# Fitting a minibinder to a putative quinol monooxygenase

The surface covered by this binder is a helical stretch and an adjoining loop on a putative quinol monooxygenase from Microbacteriaceae. It offers a mix of hydrophobic side chains, charged groups and exposed backbone. The binder, 94 residues long, meets it mainly with its second and third helices.

Target sequence: MTYLLINKLTTQPGKRDEVTQILLTSGAAFDDQEACLMSLVSHDTNEDDVVWVQDVWTDRAAHERAMADPRMQEYVRAAIPLLAGMPEQHEIVVAGGKIPFDLG

Starting binder: GLSEEGLEASLEYLARLAAADPERAEAVFQQQFRLNRDDPEFANQQWQVFRAALIIVESKSPEAKRQAAERLREVLGNLPEGFADRILEALREN

In silico complex, binder last:
């Protein structure tokens, strides 16, 4: 099953750019990871302290392994102090669409 | 749900682990976060304990540590008096 993870992160005031950089740096560190099909970091158009992260994974276990990687854990620990609250996470299955990857 | 004593034990364990071994604490936290999606209050308490641990153990800013401690007291305010202070003392012993 191809999974799309949608995360809404609300940052401390003035910390959106720093959180964005952490997220982009962690994504680039894993660019050759075949199980991550797409990763987008987006700024909310209306809320200055909101970042959206959308990741597509070939399967849930691959995502869990990536989150357990000590290198990824360092980025997560760096970001958490800069957040205002617990991220809102939605996990959904990709049914299709105009996409830059093949459904498995 | 969890008994009040079971909830307190889980939060204290996470705090002590985060102070001693942040990588292991993060792995435990992530697993628990997914397992506790049906209990959002407890998930938020775990998240806030872990956040406070990262700030209090690693930050060089006394103001950041003070704010984290205040936030943790607010989040744990529905637990018996003194519990949040016990968590904070455990974090500062690192």
């Amino acid at each position: 099953m191809t999974y799309l993870l949608i995360n809404k992160l609300t940052t401390q005031p003035g910390k959106r750019d720093e959180v964005t950089q952490i997220l982009l740096t962690s994504g680039a560190a894993f660019d050759d990871q075949e199980a991550c099909l797409m990763s987008l970091v987006s700024h909310d158009t209306n809320e200055d302290d909101v970042v959206w992260v959308q990741d597509v994974w070939t399967d849930r276990a691959a995502h869990e392994r990536a989150m357990a990687d000590p290198r990824m854990q360092e980025y997560v620990r760096a970001a958490i102090p800069l957040l205002a609250g617990m991220p809102e996470q939605h996990e959904i299955v990709v049914a299709g669409g105009k996409i830059p990857f093949d459904l498995g | 749900g969890l008994s009040e004593e079971g909830l307190e034990a889980s939060l204290e364990y996470l705090a002590r682990l985060a102070a001693a071994d942040p990588e292991r604490a993060e792995a435990v936290f992530q697993q628990q976060f997914r397992l506790n999606r049906d209990d959002p209050e407890f998930a938020n308490q775990q998240w806030q304990v872990f956040r406070a641990a990262l700030i209090i153990v690693e930050s060089k800013s006394p103001e950041a540590k003070r704010q984290a401690a205040e936030r943790l007291r607010e989040v744990l305010g529905n637990l018996p008096e003194g519990f949040a202070d016990r968590i904070l003392e455990a974090l500062r012993e690192n």

Every structure and every effect on binding described here comes from computation, not experiment. Each step makes one or more swaps in the binder and is compared with the parent sequence, the best design up to that point.

## Step 1: Asn44Gln

Does Asn44Gln do anything to predicted binding at all? Yes, it weakens it. On the binder's third helix, Asn44 rests against the target's Met86. The longer glutamine trades that packing for a hydrogen bond to the Met86 backbone, while binder Arg37 loses its salt bridge to target Glu91. The new bond may not make up for these losses, and the swap is dropped.

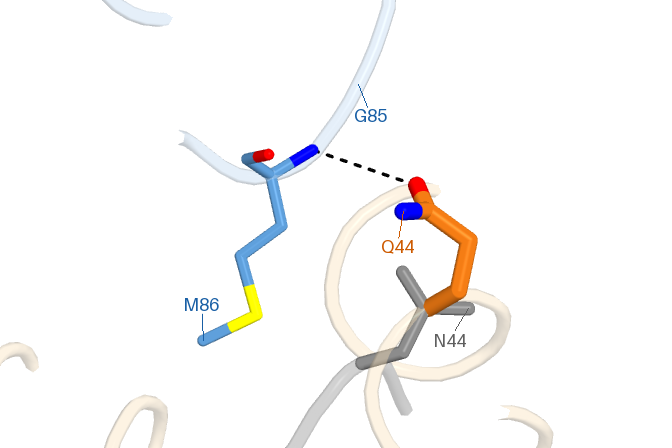
Asn44Gln beside target Gly85 and Met86, with the old side chain in grey, the new one in orange and target residues in blue. These views use one predicted model apiece and draw its polar contacts as dashes; only those that persist from model to model count as bonds in the text.

## Step 2: Trp47Gln and Arg51Val

Do Trp47Gln and Arg51Val together favour or disfavour binding? They strongly disfavour it in the prediction, which finds no reliable placement for the binder. In the parent sequence, Trp47 spreads across target Ile80, Leu83, Gly85, Met86 and Pro87. One helical turn away, Arg51 lies on target Ile80 and Pro81 and hydrogen-bonds to the backbone of Pro81 and Leu83. Both replacements are smaller and probably cannot cover this ground, though their effects cannot be separated.

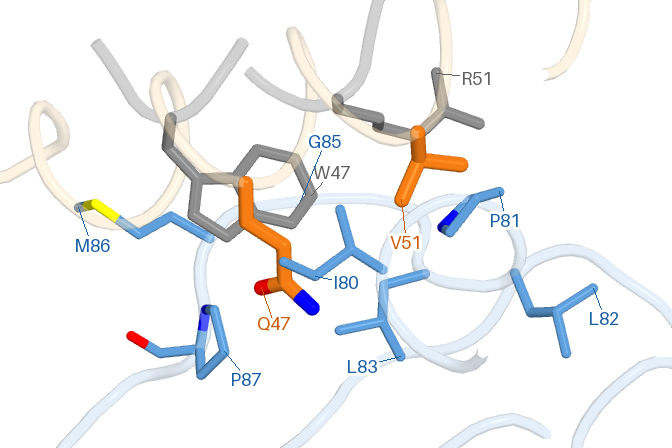
Trp47Gln and Arg51Val laid onto the earlier pose, with target Ile80 through Leu83 and Gly85 through Pro87.

## Step 3: Arg51Leu

With Arg51Leu, is predicted binding increased, decreased or unchanged? It is decreased, and the binder's position is again uncertain. Leucine is hydrophobic enough to suit target Ile80 and Pro81, but its side chain cannot donate hydrogen bonds. This suggests that arginine's polar tip, reaching the target backbone, matters along with its hydrocarbon stem. Arg51 stays.

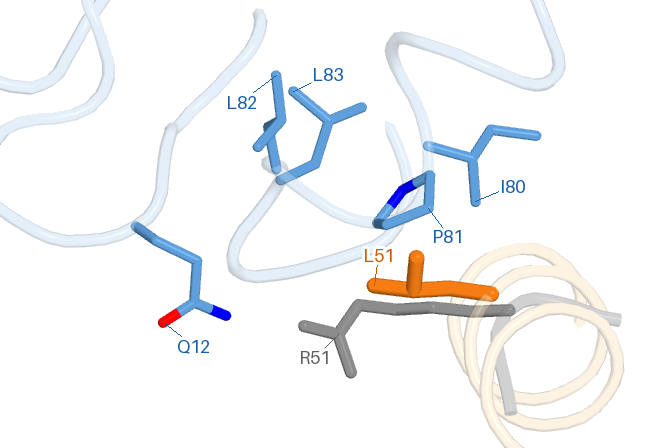
Arg51Leu laid onto the earlier pose, near target Gln12 and Ile80 through Leu83.

## Step 4: Glu26Val

Does Glu26Val make any difference to predicted binding? Yes, it strengthens it. On the second helix, Glu26 touches target Gln73, Val76 and Arg77 and forms a salt bridge with the arginine. Valine keeps contact with Gln73 and Arg77, and binder Glu58 takes over the salt bridge from the third helix. The gain may come from having a compact nonpolar group against the target helix while Arg77 still finds an acidic partner. Val26 joins the parent sequence.

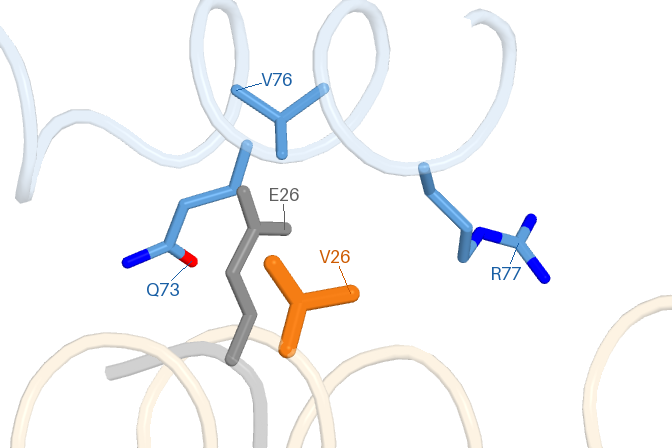
Glu26Val against target Gln73, Val76 and Arg77.

## Step 5: Phe33Tyr and Arg51Asp

Is binding favoured or disfavoured by Phe33Tyr with Arg51Asp? It is predicted to be heavily disfavoured, with no dependable model of the complex. Tyrosine adds a hydroxyl to a second-helix ring that leans on target Met86. Aspartate puts a short, negative side chain where Arg51 donates hydrogen bonds to the backbone of target Ile80, Pro81 and Leu83. That mismatch is the likelier cause given step 3, but the tyrosine is not tested alone.

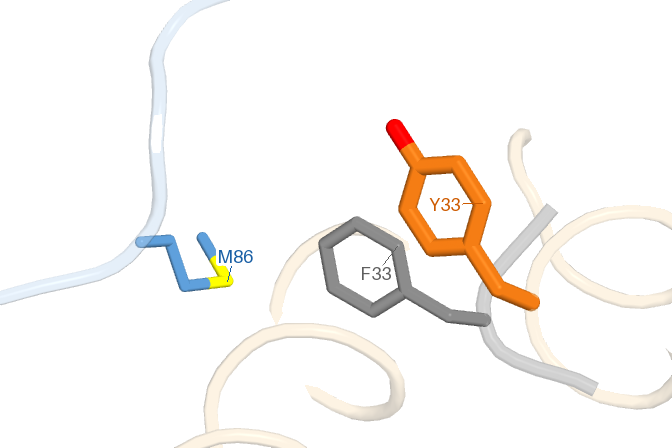
Phe33Tyr laid onto the earlier pose, next to target Met86.

## Step 6: Pro22Arg and Glu58Asn

Do Pro22Arg and Glu58Asn raise predicted binding, lower it or leave it alone? They lower it sharply. In the parent sequence, Pro22 grazes target Arg77 and Glu58 pairs with its charge; neither replacement holds a lasting contact with the target. The binder shifts, its Asn44 leaving target Met86 and its Leu54 leaving Arg77 and Pro81. Adding a positive charge near Arg77 while removing a negative one plausibly unsettles this end of the interface.

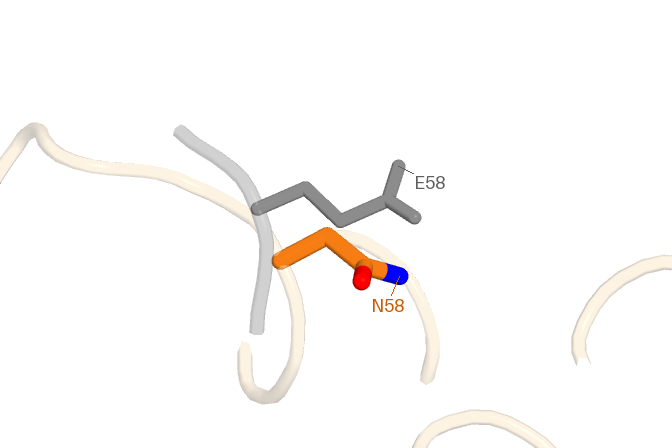
Glu58Asn with the old binder laid onto the new pose, and no target residue near enough to draw.

## Step 7: Asn44Gln and Trp47Phe

Do Asn44Gln and Trp47Phe have any effect on predicted binding? Yes, they strengthen it, and both enter the parent sequence. Phe47 gives up the tryptophan's contact with target Pro87 but still covers Ile80, Leu83, Gly85 and Met86. Gln44 now both lies against target Gly85 and Met86 and hydrogen-bonds to the Met86 backbone.

Binder Gln48 gains a hydrogen bond to the backbone of target Ala84, binder Phe29 reaches Met86, and Arg51 reaches target Gln12, although binder Leu54 slips off Pro81. The smaller ring may let the third helix sit more snugly on the loop. Gln44 alone fares worse in step 1, but on a different parent sequence, so neither swap can claim the gain by itself.

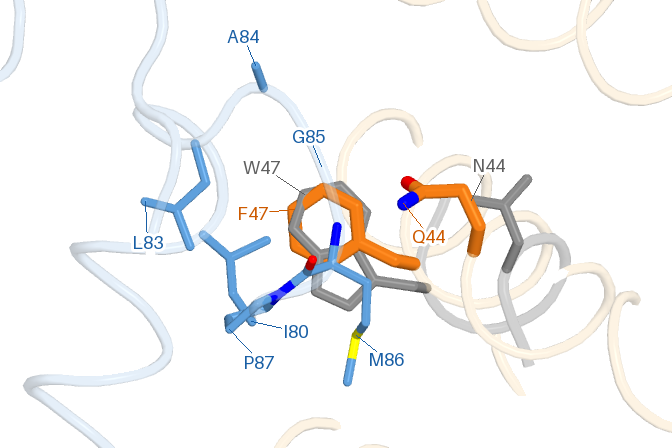
Trp47Phe and Asn44Gln against target Ile80 and Leu83 through Pro87.

## Step 8: Phe47Asn and Arg51Gln

Does pairing Phe47Asn with Arg51Gln work for or against binding? Strongly against, according to the prediction, which cannot place the binder with confidence. Asparagine has little nonpolar surface to offer target Ile80, Leu83 and Met86, where the ring sits. Glutamine can donate hydrogen bonds, but lacks arginine's reach and charge. As in step 2, the two positions change together, and either could account for the loss.

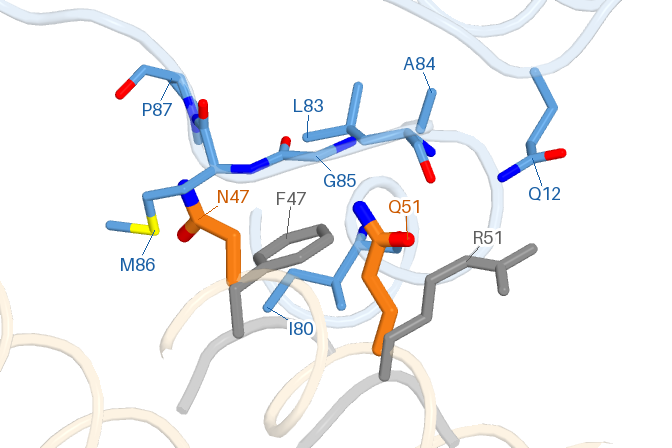
Phe47Asn and Arg51Gln laid onto the earlier pose, with target Gln12, Ile80 and Leu83 through Pro87.

## Step 9: Glu23Asn and Phe33Gln

With Glu23Asn and Phe33Gln, does predicted binding go up, go down or hold steady? It goes up, and both second-helix swaps are carried forward. Glu23 sits near the like charge of target Glu74, whereas neutral Asn23 hydrogen-bonds to target Arg77. Gln33 loses the phenylalanine's contact with target Gln89 but keeps Met86, and binder Leu54 regains Pro81. Relief of charge repulsion is a reasonable explanation, though no variant separates the two swaps.

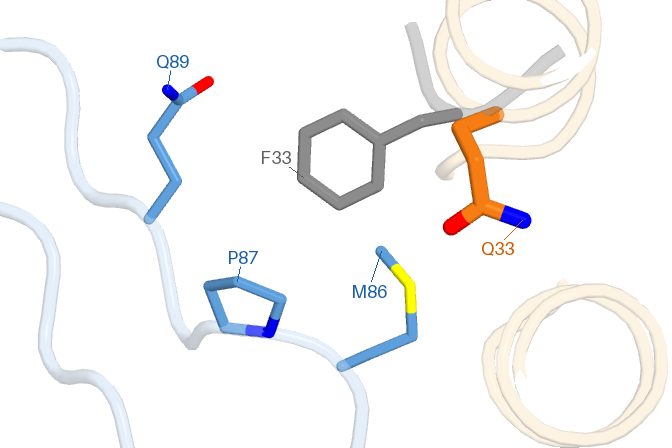
Phe33Gln near target Met86, Pro87 and Gln89.

## Step 10: Asn36Leu

Does Asn36Leu do anything to predicted binding? Not really, it is neutral. Neither asparagine nor leucine at this second-helix position keeps in touch with the target, so the added hydrophobic surface apparently has nothing to bury itself against. Asn36 stays.

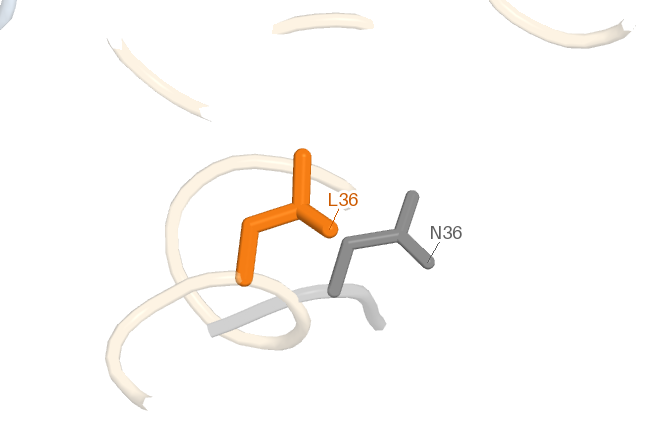
Asn36Leu, with no target residue within drawing range.

## Step 11: Glu58Asp and Leu79Gln

Do Glu58Asp and Leu79Gln favour or disfavour binding? In the prediction they do neither, and they are not kept. Aspartate is one carbon shorter than glutamate but still forms the salt bridge with target Arg77. Binder position 79 lies in a loop and makes no consistent target contact with either side chain.

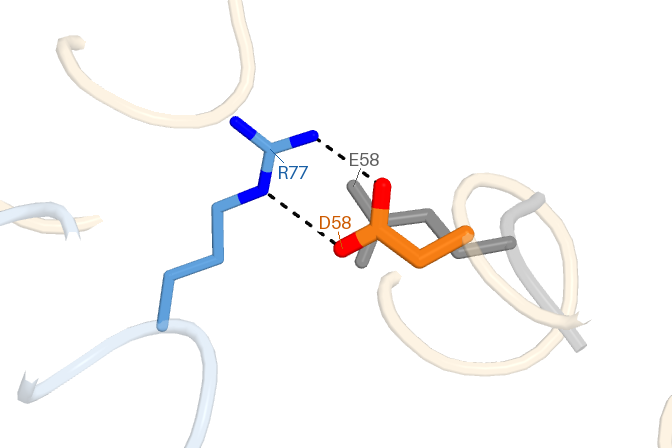
Glu58Asp facing target Arg77.

## Step 12: Glu58Asp

With Glu58Asp alone, is predicted binding increased, decreased or unchanged? It is essentially unchanged. The salt bridge to target Arg77 persists, and binder Ala27 picks up a contact with target Gln73 to no clear benefit. Arginine's long, flexible side chain can probably adjust to either acid. The parent sequence keeps Glu58.

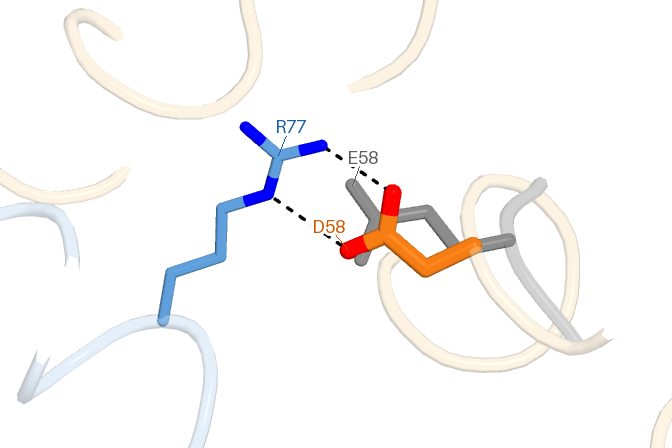
The single swap Glu58Asp beside target Arg77.

## Step 13: Ala43Gly and Glu58Asp

Do Ala43Gly and Glu58Asp alter predicted binding at all? Not appreciably, so neither is adopted. On the third helix, alanine and glycine both only brush target Met86, which suggests that the methyl group contributes little. Asp58 again pairs with target Arg77, and binder Ala27 again meets target Gln73.

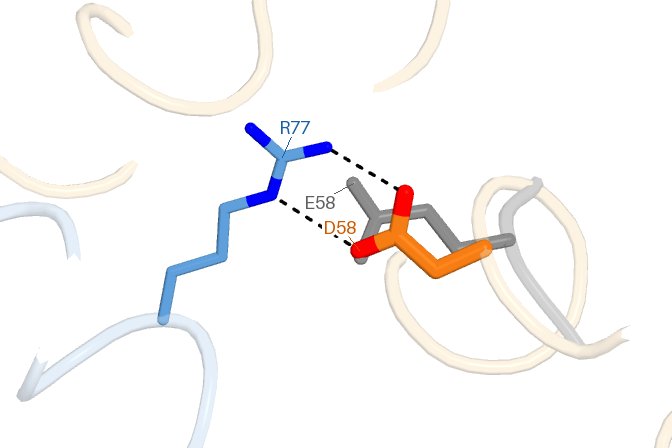
The Glu58Asp swap of this pair, with target Arg77.

## Step 14: Glu58Phe

Does Glu58Phe help or hinder binding? It is predicted to hinder it, and Glu58 stays. The ring lies against target Arg77, but the salt bridge is gone. Aromatic rings can partner arginine well, yet the contrast with aspartate suggests that this position is better served by a negative charge.

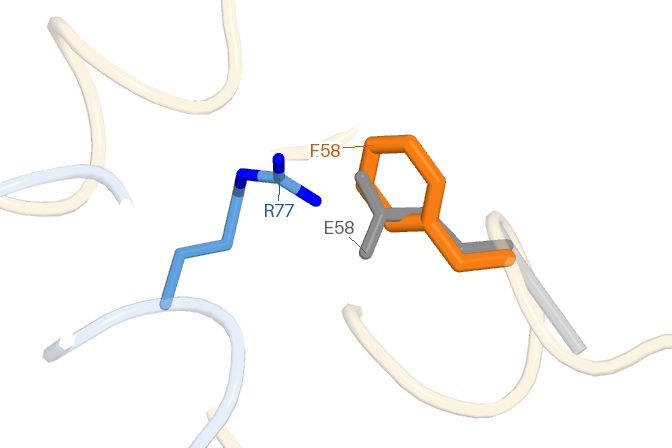
Glu58Phe alongside target Arg77.

## Step 15: Leu35Phe and Glu58Asp

Is predicted binding higher, lower or the same with Leu35Phe and Glu58Asp? It is about the same, and the parent sequence stands. Position 35, on the second helix, has no regular contact with the target as leucine or as phenylalanine. Asp58 preserves the charge pair with target Arg77, leaving the interface chemistry much as it is.

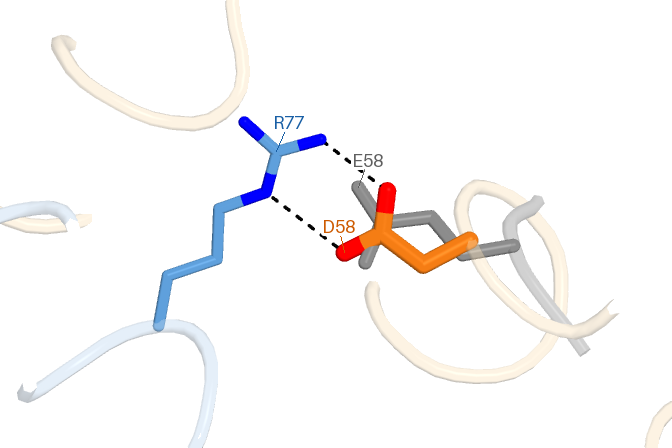
Glu58Asp and its target neighbour Arg77.

## Step 16: Gln30Asn and Arg51Ser

Do Gln30Asn and Arg51Ser matter to predicted binding? Yes, they weaken it greatly. On the second helix, Gln30 only skims target Met67 and Val76, and asparagine skims Val76 alone. Ser51 makes a hydrogen bond to the backbone of target Ile80, but loses arginine's packing against Gln12, Ile80 and Pro81 and its bonds to the Pro81 and Leu83 backbone. Those larger losses point to position 51, although the pair leaves room for doubt.

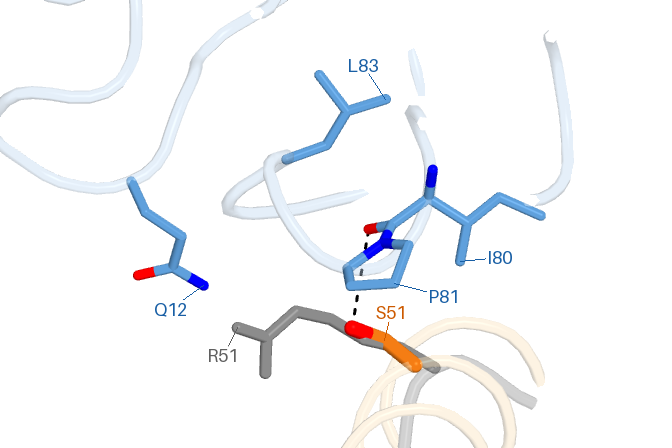
Arg51Ser near target Gln12, Ile80, Pro81 and Leu83.

## Step 17: Phe29Lys

Does Phe29Lys favour or disfavour binding? It disfavours it by a wide margin in the prediction. Phe29 projects from the second helix onto target Ile80, while lysine touches target Val76 instead. A flexible, charged side chain is probably a poor substitute for a ring covering that hydrophobic spot, and Phe29 is retained.

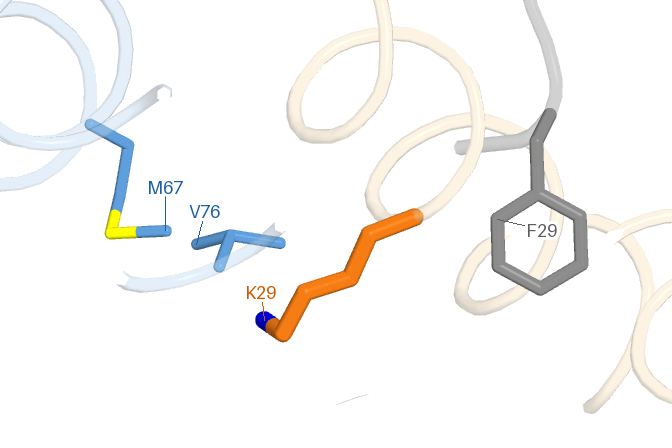
Phe29Lys with the old binder laid onto the new pose, near target Met67 and Val76.

## Step 18: Pro22Val and Phe47Trp

With Pro22Val and Phe47Trp, is predicted binding increased, decreased or unchanged? It is much decreased, and both are discarded. Val22 adds target Gln73 and Val76 to the proline's contact with Arg77, Trp47 reaches target Pro87 again, and the backbone of binder Ala18 hydrogen-bonds to Arg77. These gains in contact do not explain the drop. The larger ring may crowd the loop, in keeping with step 7, or losing proline may disturb the second helix.

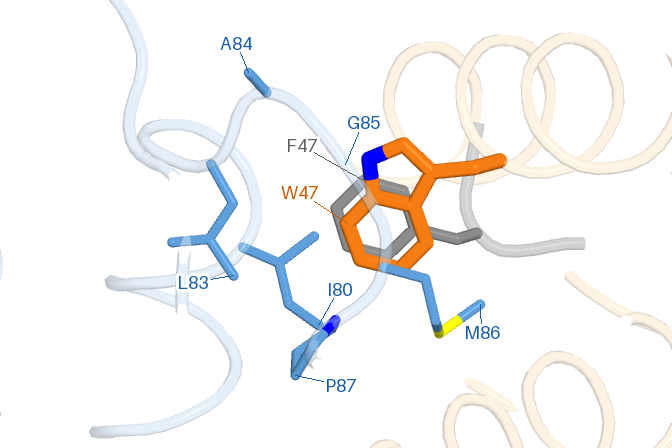
Phe47Trp against target Ile80 and Leu83 through Pro87.

## Step 19: Arg51Asn

Does Arg51Asn do anything to predicted binding? Yes, it weakens it severely, so Arg51 stays. Like serine, asparagine manages only a hydrogen bond to the backbone of target Ile80. The packing on Gln12, Ile80 and Pro81 disappears, as do the bonds to the Pro81 and Leu83 backbone. With no second swap involved, this indicates that a short polar side chain cannot do arginine's job.

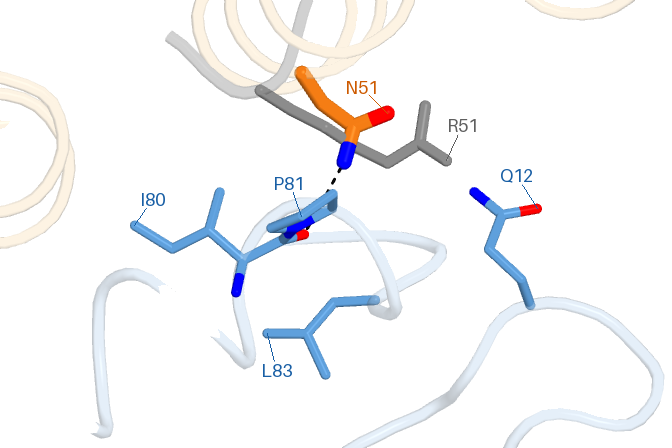
Arg51Asn near target Gln12, Ile80, Pro81 and Leu83.

## What does this target want from a binder?

The best design overall is the one from step 9, carrying Glu23Asn, Glu26Val, Phe33Gln, Asn44Gln and Trp47Phe. It is predicted to bind far better than the starting binder, and its interface is modelled with confidence.

Final binder: GLSEEGLEASLEYLARLAAADPNRAVAVFQQQQRLNRDDPEFAQQQFQVFRAALIIVESKSPEAKRQAAERLREVLGNLPEGFADRILEALREN

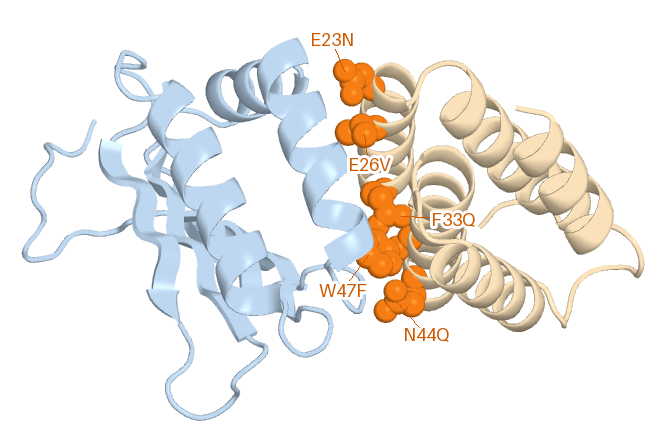
The whole final complex, with the target in pale blue, the binder in pale orange and side chains that differ from the start as orange spheres.

The predictions favour hydrophobic cover for target Ile80 and Pro81, supplied by binder Phe29, Phe47, Phe50, Leu54 and Ile55, though the last three are never varied. The ring at 47 also extends over the target's loop. Phenylalanine looks preferable to tryptophan there, with the caution that it is only compared in paired swaps.

They also favour hydrogen bonds to the target's exposed backbone. Binder Arg51 is the clearest requirement, combining a long stem for packing with a tip that bonds to target Pro81 and Leu83; every variant that replaces it fares worse. Binder Gln44 and Gln48 continue the bonding at target Met86 and Ala84, while binder Gln33 rests on Met86.

Around target Arg77, the favoured arrangement is an acid at binder position 58, either glutamate or aspartate, with a compact valine at 26. The best design also has proline at 22 and a neutral asparagine at 23, which avoids setting a like charge beside target Glu74.

The predictions argue against shortening Arg51, putting lysine in place of Phe29 or removing the acid at 58, and probably against small polar residues at 47. The swaps tried at binder positions 35, 36, 43 and 79, which have little or no target contact, bring no predicted benefit.